Target, a phage gp6-like head-tail connector protein from Brucellaceae: MVKLVTLEAVKRRQRIFHDDDDTDLDAMIEQASDIILNYINKSDPAWNDQTAPPLIQAAVLLQVGFMWANRGDADPLYAPADGYLDRRITSILYRYRKPVLA

Starting design, a 90-residue minibinder: PKLTEKEKKVLKSMKENLEEAKSGREVKNLLELYALLIDVSPPEEHKILKEHFLPDIEKVLEKYKEIKDSEKKMIVDHFVKKIDKALSEQ

In silico complex, binder last:
């Protein structure tokens, strides 16, 4: 769907120097981006991996890092779920949340 | 030293969010997120951020394992002043 960070940025953060996991990483980027957008209640942003606010991009990078680190945990109870976010992310991103209006 | 457009975008974002911080914990969290973003950025387009801003952020984070609310203004003012100076020299 929407990808808010580049694959290259993710690979640089995780120090991945091969292309073997590109498809999995792309899926993680899409999932992490969707999680962040849902948290800030923004269903149709005009953002992409070049235009997203830097703090939003940092949040997505941190989320992908979590998903990447836990990719070997096949137990569904430990898979990333909607609403799971690092406390550093939630303490900051609430300022981007759209208020609930009519 | 000449900032790239990508570096200006990061610095403007950092200034705005630090100025809006409500607590020392929020300042610490912001600094951690910007350090992460700068660290992973391509070096050719982020040289000034990596050479002059990232080390300063890391020193603050190491010195202040926790940032007290009483320390917030001093730390925010430090970075905002540094950012304003860098942006004004363009």
């Amino acid at each position: 769907m929407v990808k808010l960070v580049t694959l290259e940025a993710v690979k640089r953060r995780q120090r991945i120097f091969h292309d073997d996991d590109d498809t999995d990483l792309d899926a993680m980027i899409e999932q992490a981006s969707d999680i962040i957008l849902n948290y800030i209640n923004k269903s149709d942003p005009a953002w992409n991996d070049q235009t997203a606010p830097p703090l939003i991009q940092a949040a997505v990078l941190l989320q992908v890092g979590f998903m990447w680190a836990n990719r070997g945990d096949a137990d569904p109870l430990y898979a990333p779920a909607d609403g799971y976010l690092d406390r550093r992310i939630t303490s900051i991103l609430y300022r981007y949340r759209k208020p609930v209006l009519a | 030293p000449k900032l790239t457009e990508k570096e200006k975008k990061v610095l403007k974002s950092m200034k705005e969010n630090l100025e809006e911080a409500k607590s020392g914990r929020e300042v610490k969290n912001l600094l951690e997120l910007y350090a992460l973003l700068i660290d992973v950025s391509p070096p050719e387009e982020h040289k000034i951020l990596k050479e002059h801003f990232l080390p300063d952020i890391e020193k603050v984070l190491e010195k202040y394992k926790e940032i007290k609310d009483s320390e917030k203004k001093m730390i925010v003012d430090h970075f905002v002043k540094k950012i304003d100076k860098a942006l004004s020299e363009q």

The site is a mostly helical surface with a hydrophobic centre formed by target Pro54, Leu55, Ala58, Leu62 and Ile92. Target arginines flank it, Arg12 and Arg13 at one end and Arg87, Arg88 and Arg95 at the other. The binder lays its second helix across this patch, while its first helix runs past target Pro54 and the loop from Gln50 to Ala52.

All the structures and binding outcomes here are computed predictions, not measurements. Each mutant is made from, and compared with, the best design so far, which I call the incumbent. Substitutions are always in the binder.

The first mutant combines Lys22Glu and Asn29Glu. Lys22, in a loop, only grazes target Tyr94, while Asn29, on helix 2, rests against target Arg88 and Ile92 and hydrogen-bonds to Ser91. The binder with both substitutions is predicted to match the incumbent. Glu29 makes the same contacts as the asparagine and Glu22 has no lasting partner, so the added negative charge apparently goes unused.

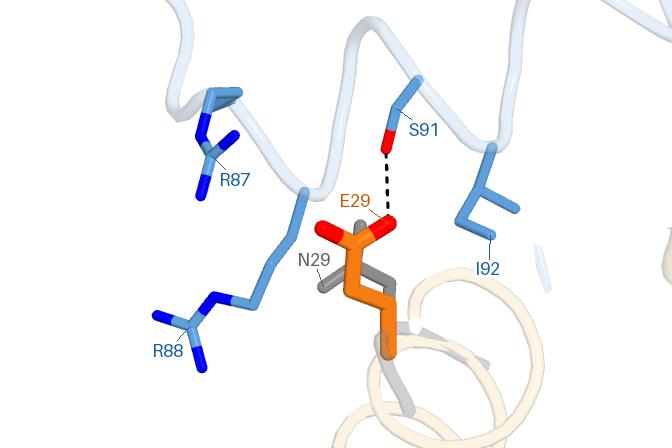
Asn29Glu beside target Arg87, Arg88, Ser91 and Ile92, with the old side chain gray, the new one orange and target residues blue. Only one of the repeated predictions is pictured each time, with dashes for its possible hydrogen bonds; only those that persist from model to model count as bonds in the text.

Asn17Asp changes a helix 1 residue that hydrogen-bonds to target Arg95 through both backbone and side chain. With it, the modelled binder holds the target just as firmly. Asp17 keeps the backbone bond and forms a salt bridge with Arg95, while binder Pro42 loses touch with target Arg12. An exposed ion pair may be worth little more than the hydrogen bond it replaces.

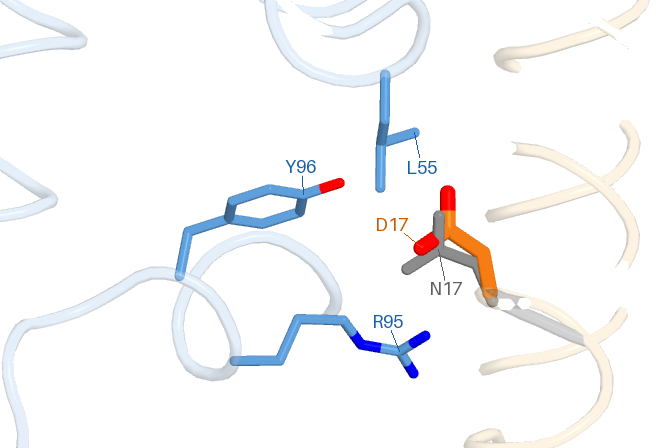
Asn17Asp with target Leu55, Arg95 and Tyr96.

Leu36Phe puts an aromatic ring on helix 2, where the leucine lies against target Arg13 and Leu62. This complex is predicted to be less tightly bound than the incumbent's. Phe36 touches the same residues, so the contacts alone don't explain the loss. Possibly the broad, rigid ring fits the space less comfortably.

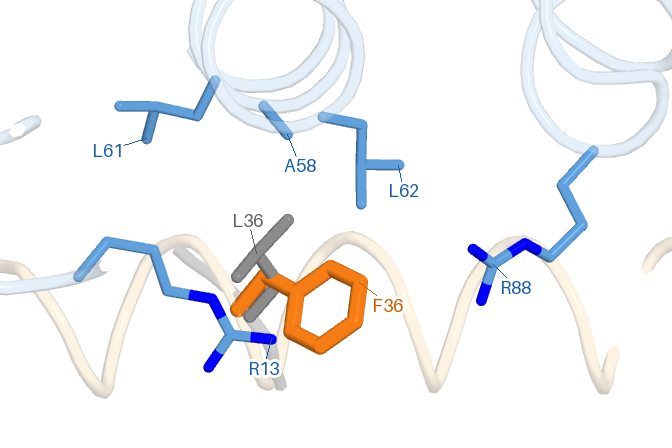
Leu36Phe among target Arg13, Ala58, Leu61, Leu62 and Arg88.

Ser41Leu sits in the loop after helix 2, where the serine only brushes target Arg12. The substitution reinforces the computed interaction, and this mutant becomes the incumbent. Leu41 hardly touches Arg12 either, so direct contact is no explanation. It may help settle the loop or the end of the helix, but that is a guess.

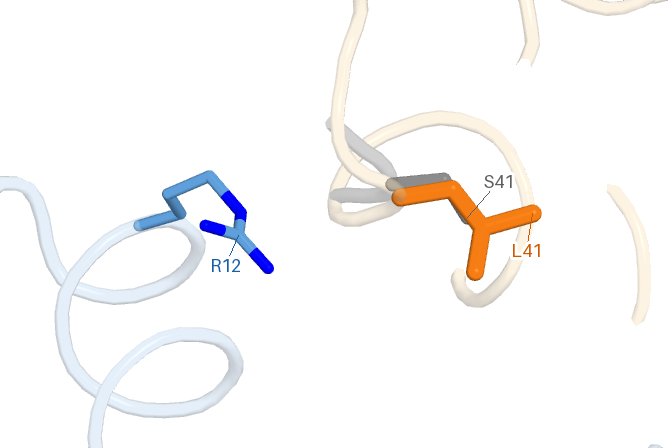
Ser41Leu near target Arg12.

Leu36Ile moves the branch point of a side chain that, in the incumbent, meets target Arg13, Ala58, Leu61 and Leu62. The mutant is expected to match the incumbent, which stays. Ile36 retains only Arg13 and Leu61. Elsewhere, binder Asp39 gains a salt bridge to target Arg15, binder Val40 reaches target Leu61, and binder Lys6 bonds to target Gln57, while binder Lys9 lets go of target Gln50. The gains and losses plausibly cancel.

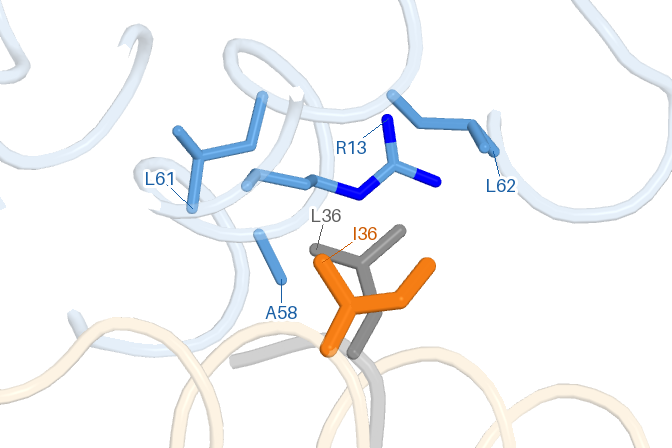
Leu36Ile with target Arg13, Ala58, Leu61 and Leu62.

Glu26Gln removes the charge from a helix 2 residue that leans on target Ile92 and forms a salt bridge with Arg95. With this change, the binder is predicted to hold the target less firmly. Gln26 merely skims target Ser91 and Ile92, and binder Asn17 loses its backbone bond to Arg95. Binder Glu20 pairs with that arginine instead, apparently without making up the difference. Since glutamine is nearly the same shape as glutamate, the charge is probably what matters.

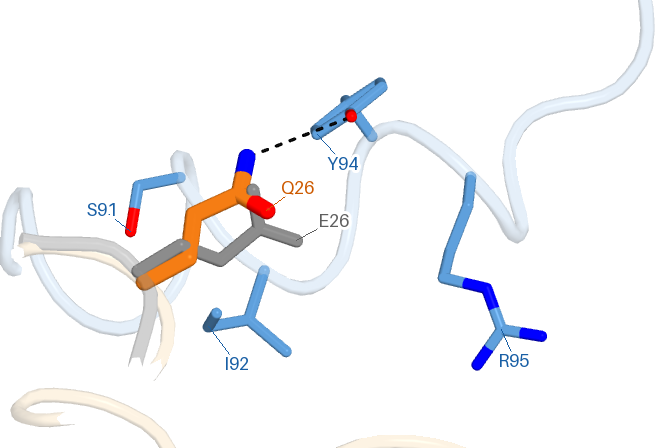
Glu26Gln facing target Ser91, Ile92, Tyr94 and Arg95.

Next, Ser13Glu is paired with Leu36Ile. Ser13, on helix 1, touches target Pro54, and Leu36 lies between target Arg13 and the hydrophobic centre. The modelled complex is about as tight as the incumbent's. Glu13 adds packing against target Leu55 and hydrogen bonds to its backbone and to target Tyr96. However, binder Asn17 loses contact with Leu55, and Ile36 gives up target Ala58. The cost of stripping water from a carboxylate may also offset the new bonds.

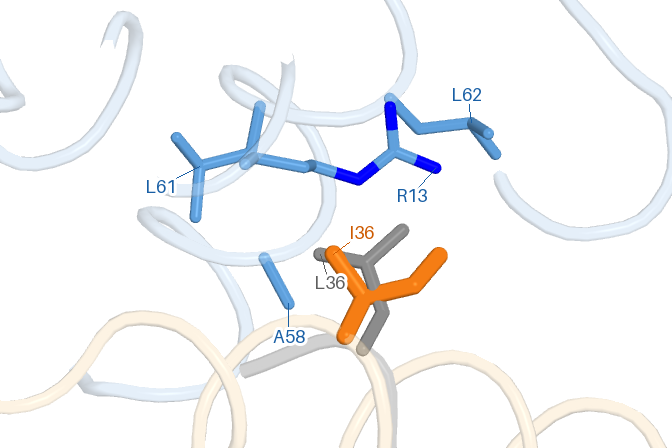
Leu36Ile, from the pairing with Ser13Glu, beside target Arg13, Ala58, Leu61 and Leu62.

Another pairing joins Asn29Asp to Leu36Ile. Asn29 contacts target Arg88, Ser91 and Ile92, and Leu36 has the same neighbours as before. Together the substitutions strengthen the predicted interaction, and both are carried forward. Asp29 keeps the asparagine's contacts, and Ile36 sits against target Arg13, Leu61 and Leu62. Because Leu36Ile alone is neutral, the gain likely comes from Asp29 or from the combination. A short acid may place its charge well among the nearby arginines, whereas the longer glutamate, tested with Lys22Glu, brings no benefit.

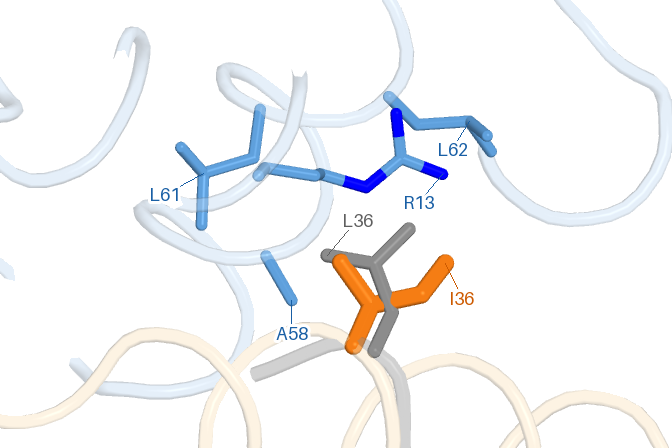
Leu36Ile, from the pairing with Asn29Asp, beside target Arg13, Ala58, Leu61 and Leu62.

Val40Ala trims the end of helix 2, where the valine touches target Ala9 and Arg13 and its backbone hydrogen-bonds to Arg12. With alanine, the binder is computed to grip the target more firmly, making this the new incumbent. Ala40 keeps the backbone bond and nestles against target Ala9 and Leu61. Binder Leu37 now reaches target Ala58, and binder Asp39 gains packing and a salt bridge with target Arg13. The smaller side chain seems to let the helix seat more closely.

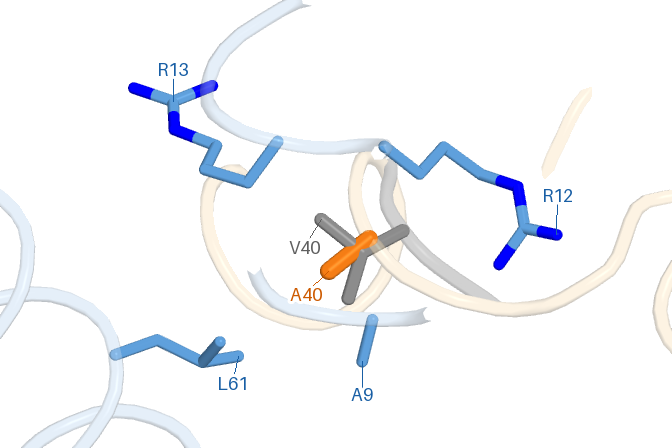
Val40Ala among target Ala9, Arg12, Arg13 and Leu61.

Lys6Ser shortens a helix 1 residue that has only glancing contact with target Gln50. The resulting complex is predicted to be as tight as the incumbent's. Ser6 makes no steady contact, and binder Lys9 loses its bond to the backbone of target Thr51. Position 6 appears too peripheral to matter much.

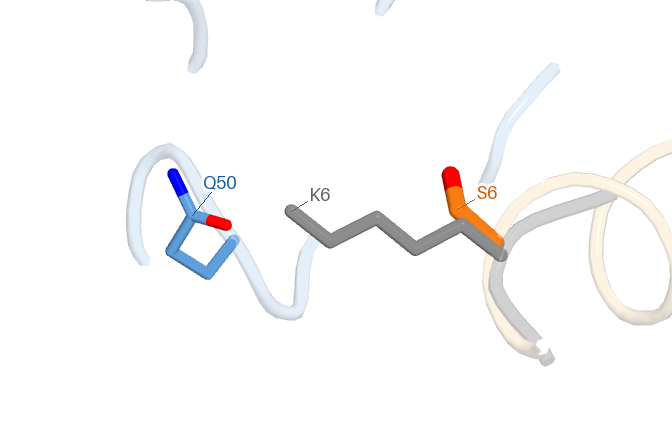
Lys6Ser near target Gln50.

Leu41Gln and Pro43Gln both lie near target Arg12, which Leu41 grazes and Pro43, at the start of helix 3, rests against. The pair leaves the modelled interaction undisturbed. Gln41 stays marginal and Gln43 has no stable partner. Binder Pro42 takes over the contact with Arg12, which may compensate, although binder Leu33 slips off target Leu62. In this setting, position 41 does not seem to require leucine.

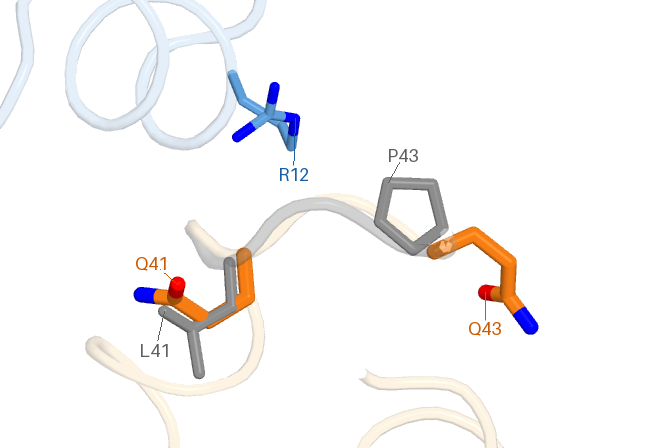
Leu41Gln and Pro43Gln beside target Arg12.

Leu33Phe enlarges a residue in the middle of helix 2, surrounded by target Leu55, Ala58, Leu62 and Ile92. The binder carrying it comes out level with the incumbent in the prediction. The ring additionally reaches target Ala59, Arg88 and Ile89, but among other shifts, binder Glu26 leaves target Ile92 and binder Asp29 loses its bond to target Ser91. The extra packing seems to come at its neighbours' expense.

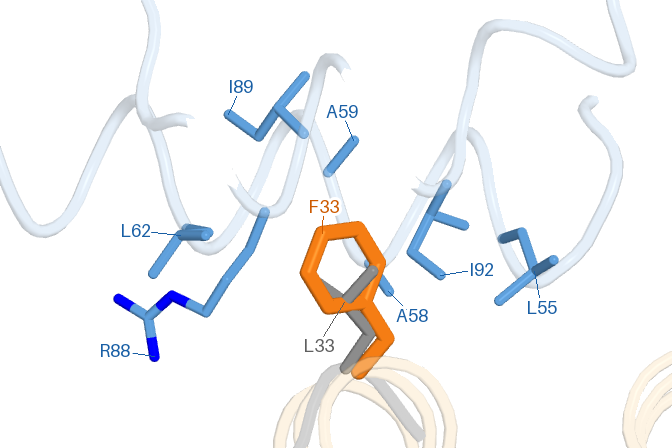
Leu33Phe among target Leu55, Ala58, Ala59, Leu62, Arg88, Ile89 and Ile92.

Arg25Glu reverses a charge on helix 2 that lies against target Arg87, positive beside positive. With glutamate, the binder is expected to hold on just as firmly. Glu25 forms a salt bridge with Arg87, while binder Leu33 loses target Leu62. Water probably screens this edge of the interface, so that neither repulsion nor attraction counts for much.

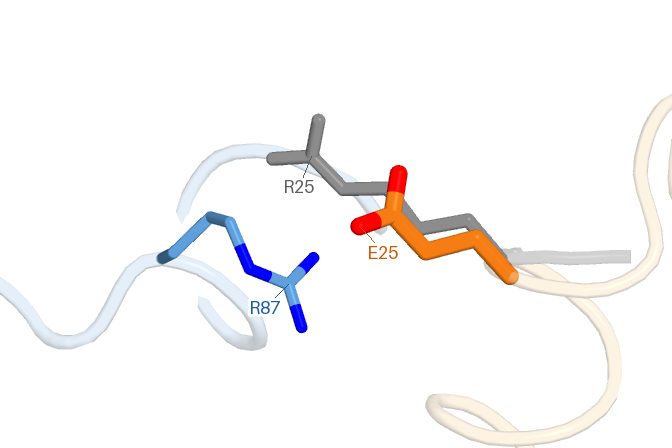
Arg25Glu next to target Arg87.

Leu37Ile comes with Lys50Arg. Leu37, on helix 2, covers target Pro54 and Ala58, and Lys50, on helix 3, scarcely reaches target Arg12. The computed complex is as tightly bound as the incumbent's. Ile37 trades Pro54 for target Gln57, and Arg50 remains on the fringe. Binder Lys6 gains a bond to target Gln50, while binder Lys9 and Asp39 lose target Pro54 and Arg13, respectively. These conservative changes appear to reshuffle contacts with no net effect.

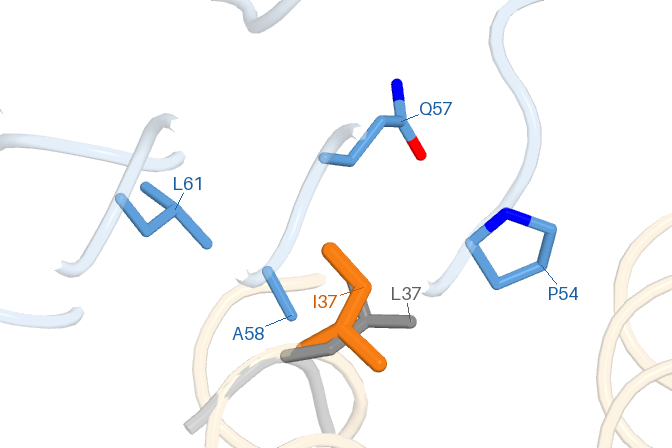
Leu37Ile with target Pro54, Gln57, Ala58 and Leu61.

Arg25Gln and Ala40Glu alter opposite ends of helix 2, where Arg25 meets target Arg87 and Ala40 meets target Ala9 and Leu61. The pair severely undermines the predicted interaction. Gln25 hardly touches Arg87. Glu40 forms a salt bridge with target Arg12 and presses on Arg13, but binder Asp39 loses its packing on Arg13 and its bridge to target Arg15, and binder Leu33 loses target Leu62. Since position 25 tolerates charge reversal, crowding at 40 is the likelier cause, though this mutant doesn't separate the two.

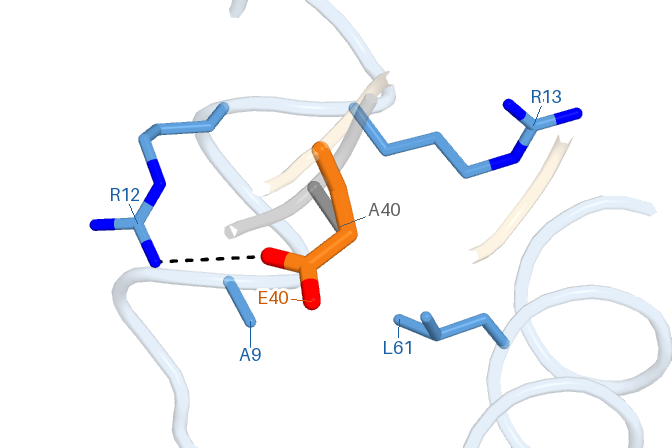
Ala40Glu among target Ala9, Arg12, Arg13 and Leu61.

Tyr34Phe removes the hydroxyl from a helix 2 ring that lies on target Leu55. This binder is predicted to equal the incumbent. Phe34 keeps that contact, though binder Leu33 again loses target Leu62. The ring presumably does the work, with little help from the hydroxyl.

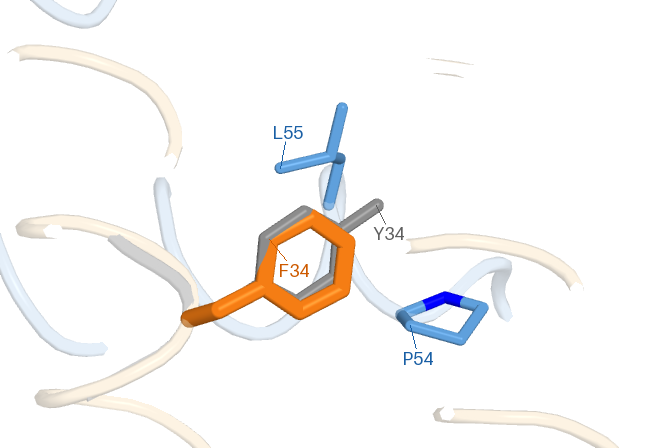
Tyr34Phe beside target Pro54 and Leu55.

Ala40Ile places a branched hydrophobic side chain where alanine touches target Ala9 and Leu61. With it, the modelled binder holds the target far less firmly. Ile40 keeps Leu61 and the backbone bond to target Arg12, but exchanges Ala9 for target Arg13. Binder Leu37 comes off target Ala58 and binder Asp39 no longer packs against Arg13, undoing contacts that arrive with Val40Ala. This suggests that bulk here props the helix away even without a charge.

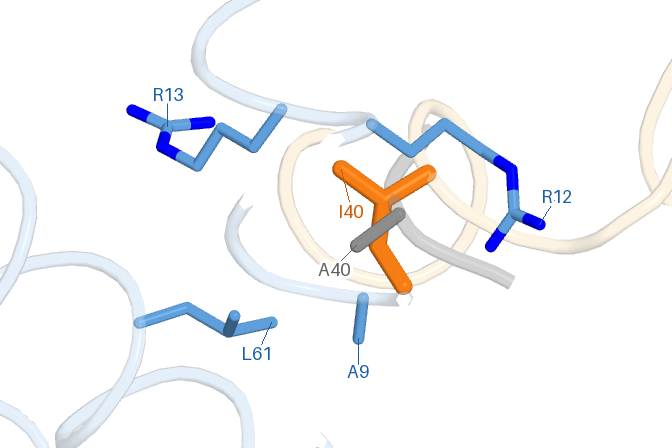
Ala40Ile among target Ala9, Arg12, Arg13 and Leu61.

The best design overall carries Asn29Asp, Leu36Ile, Val40Ala and Ser41Leu. It is predicted to bind far better than the start, with a confidently modelled interface.

Its sequence: PKLTEKEKKVLKSMKENLEEAKSGREVKDLLELYAILIDALPPEEHKILKEHFLPDIEKVLEKYKEIKDSEKKMIVDHFVKKIDKALSEQ

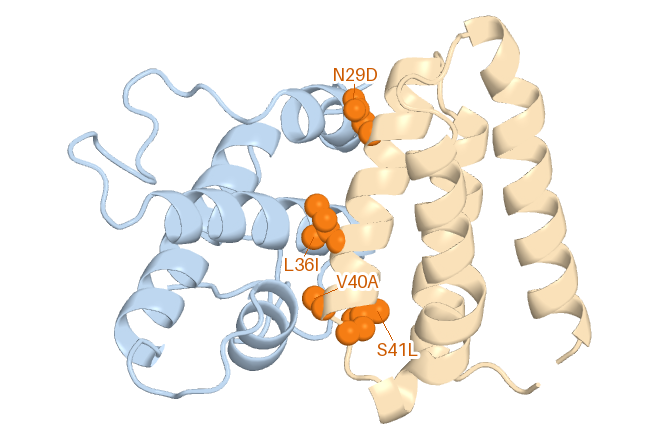
The final complex, with the target pale blue, the binder pale orange and the side chains that differ from the start as orange spheres.

For this target, the predictions favor a closely seated helix with a hydrophobic middle and acids toward both ends. Binder Leu30, Leu33, Tyr34, Ile36 and Leu37 cover the target's hydrophobic centre. Phenylalanine is tolerated at 33 and 34, but 36 does better with leucine or isoleucine. On helix 1, binder Lys9, Val10 and Ser13 gather around target Pro54, and binder Asn17 hydrogen-bonds to target Arg95.

Among the acids, the clearest case is for keeping binder Glu26 opposite target Arg95. In the final model, binder Asp29 also pairs with target Arg87, binder Glu32 with target Arg88, and binder Asp39 with target Arg13 and Arg15. Extra salt bridges are no guarantee, since those from binder positions 17 and 25 bring no predicted gain.

The sharpest preference is for a small side chain at binder position 40. Alanine is predicted to beat valine, and both mutants with something larger there fare far worse, so avoid bulk at that spot even when it offers a salt bridge.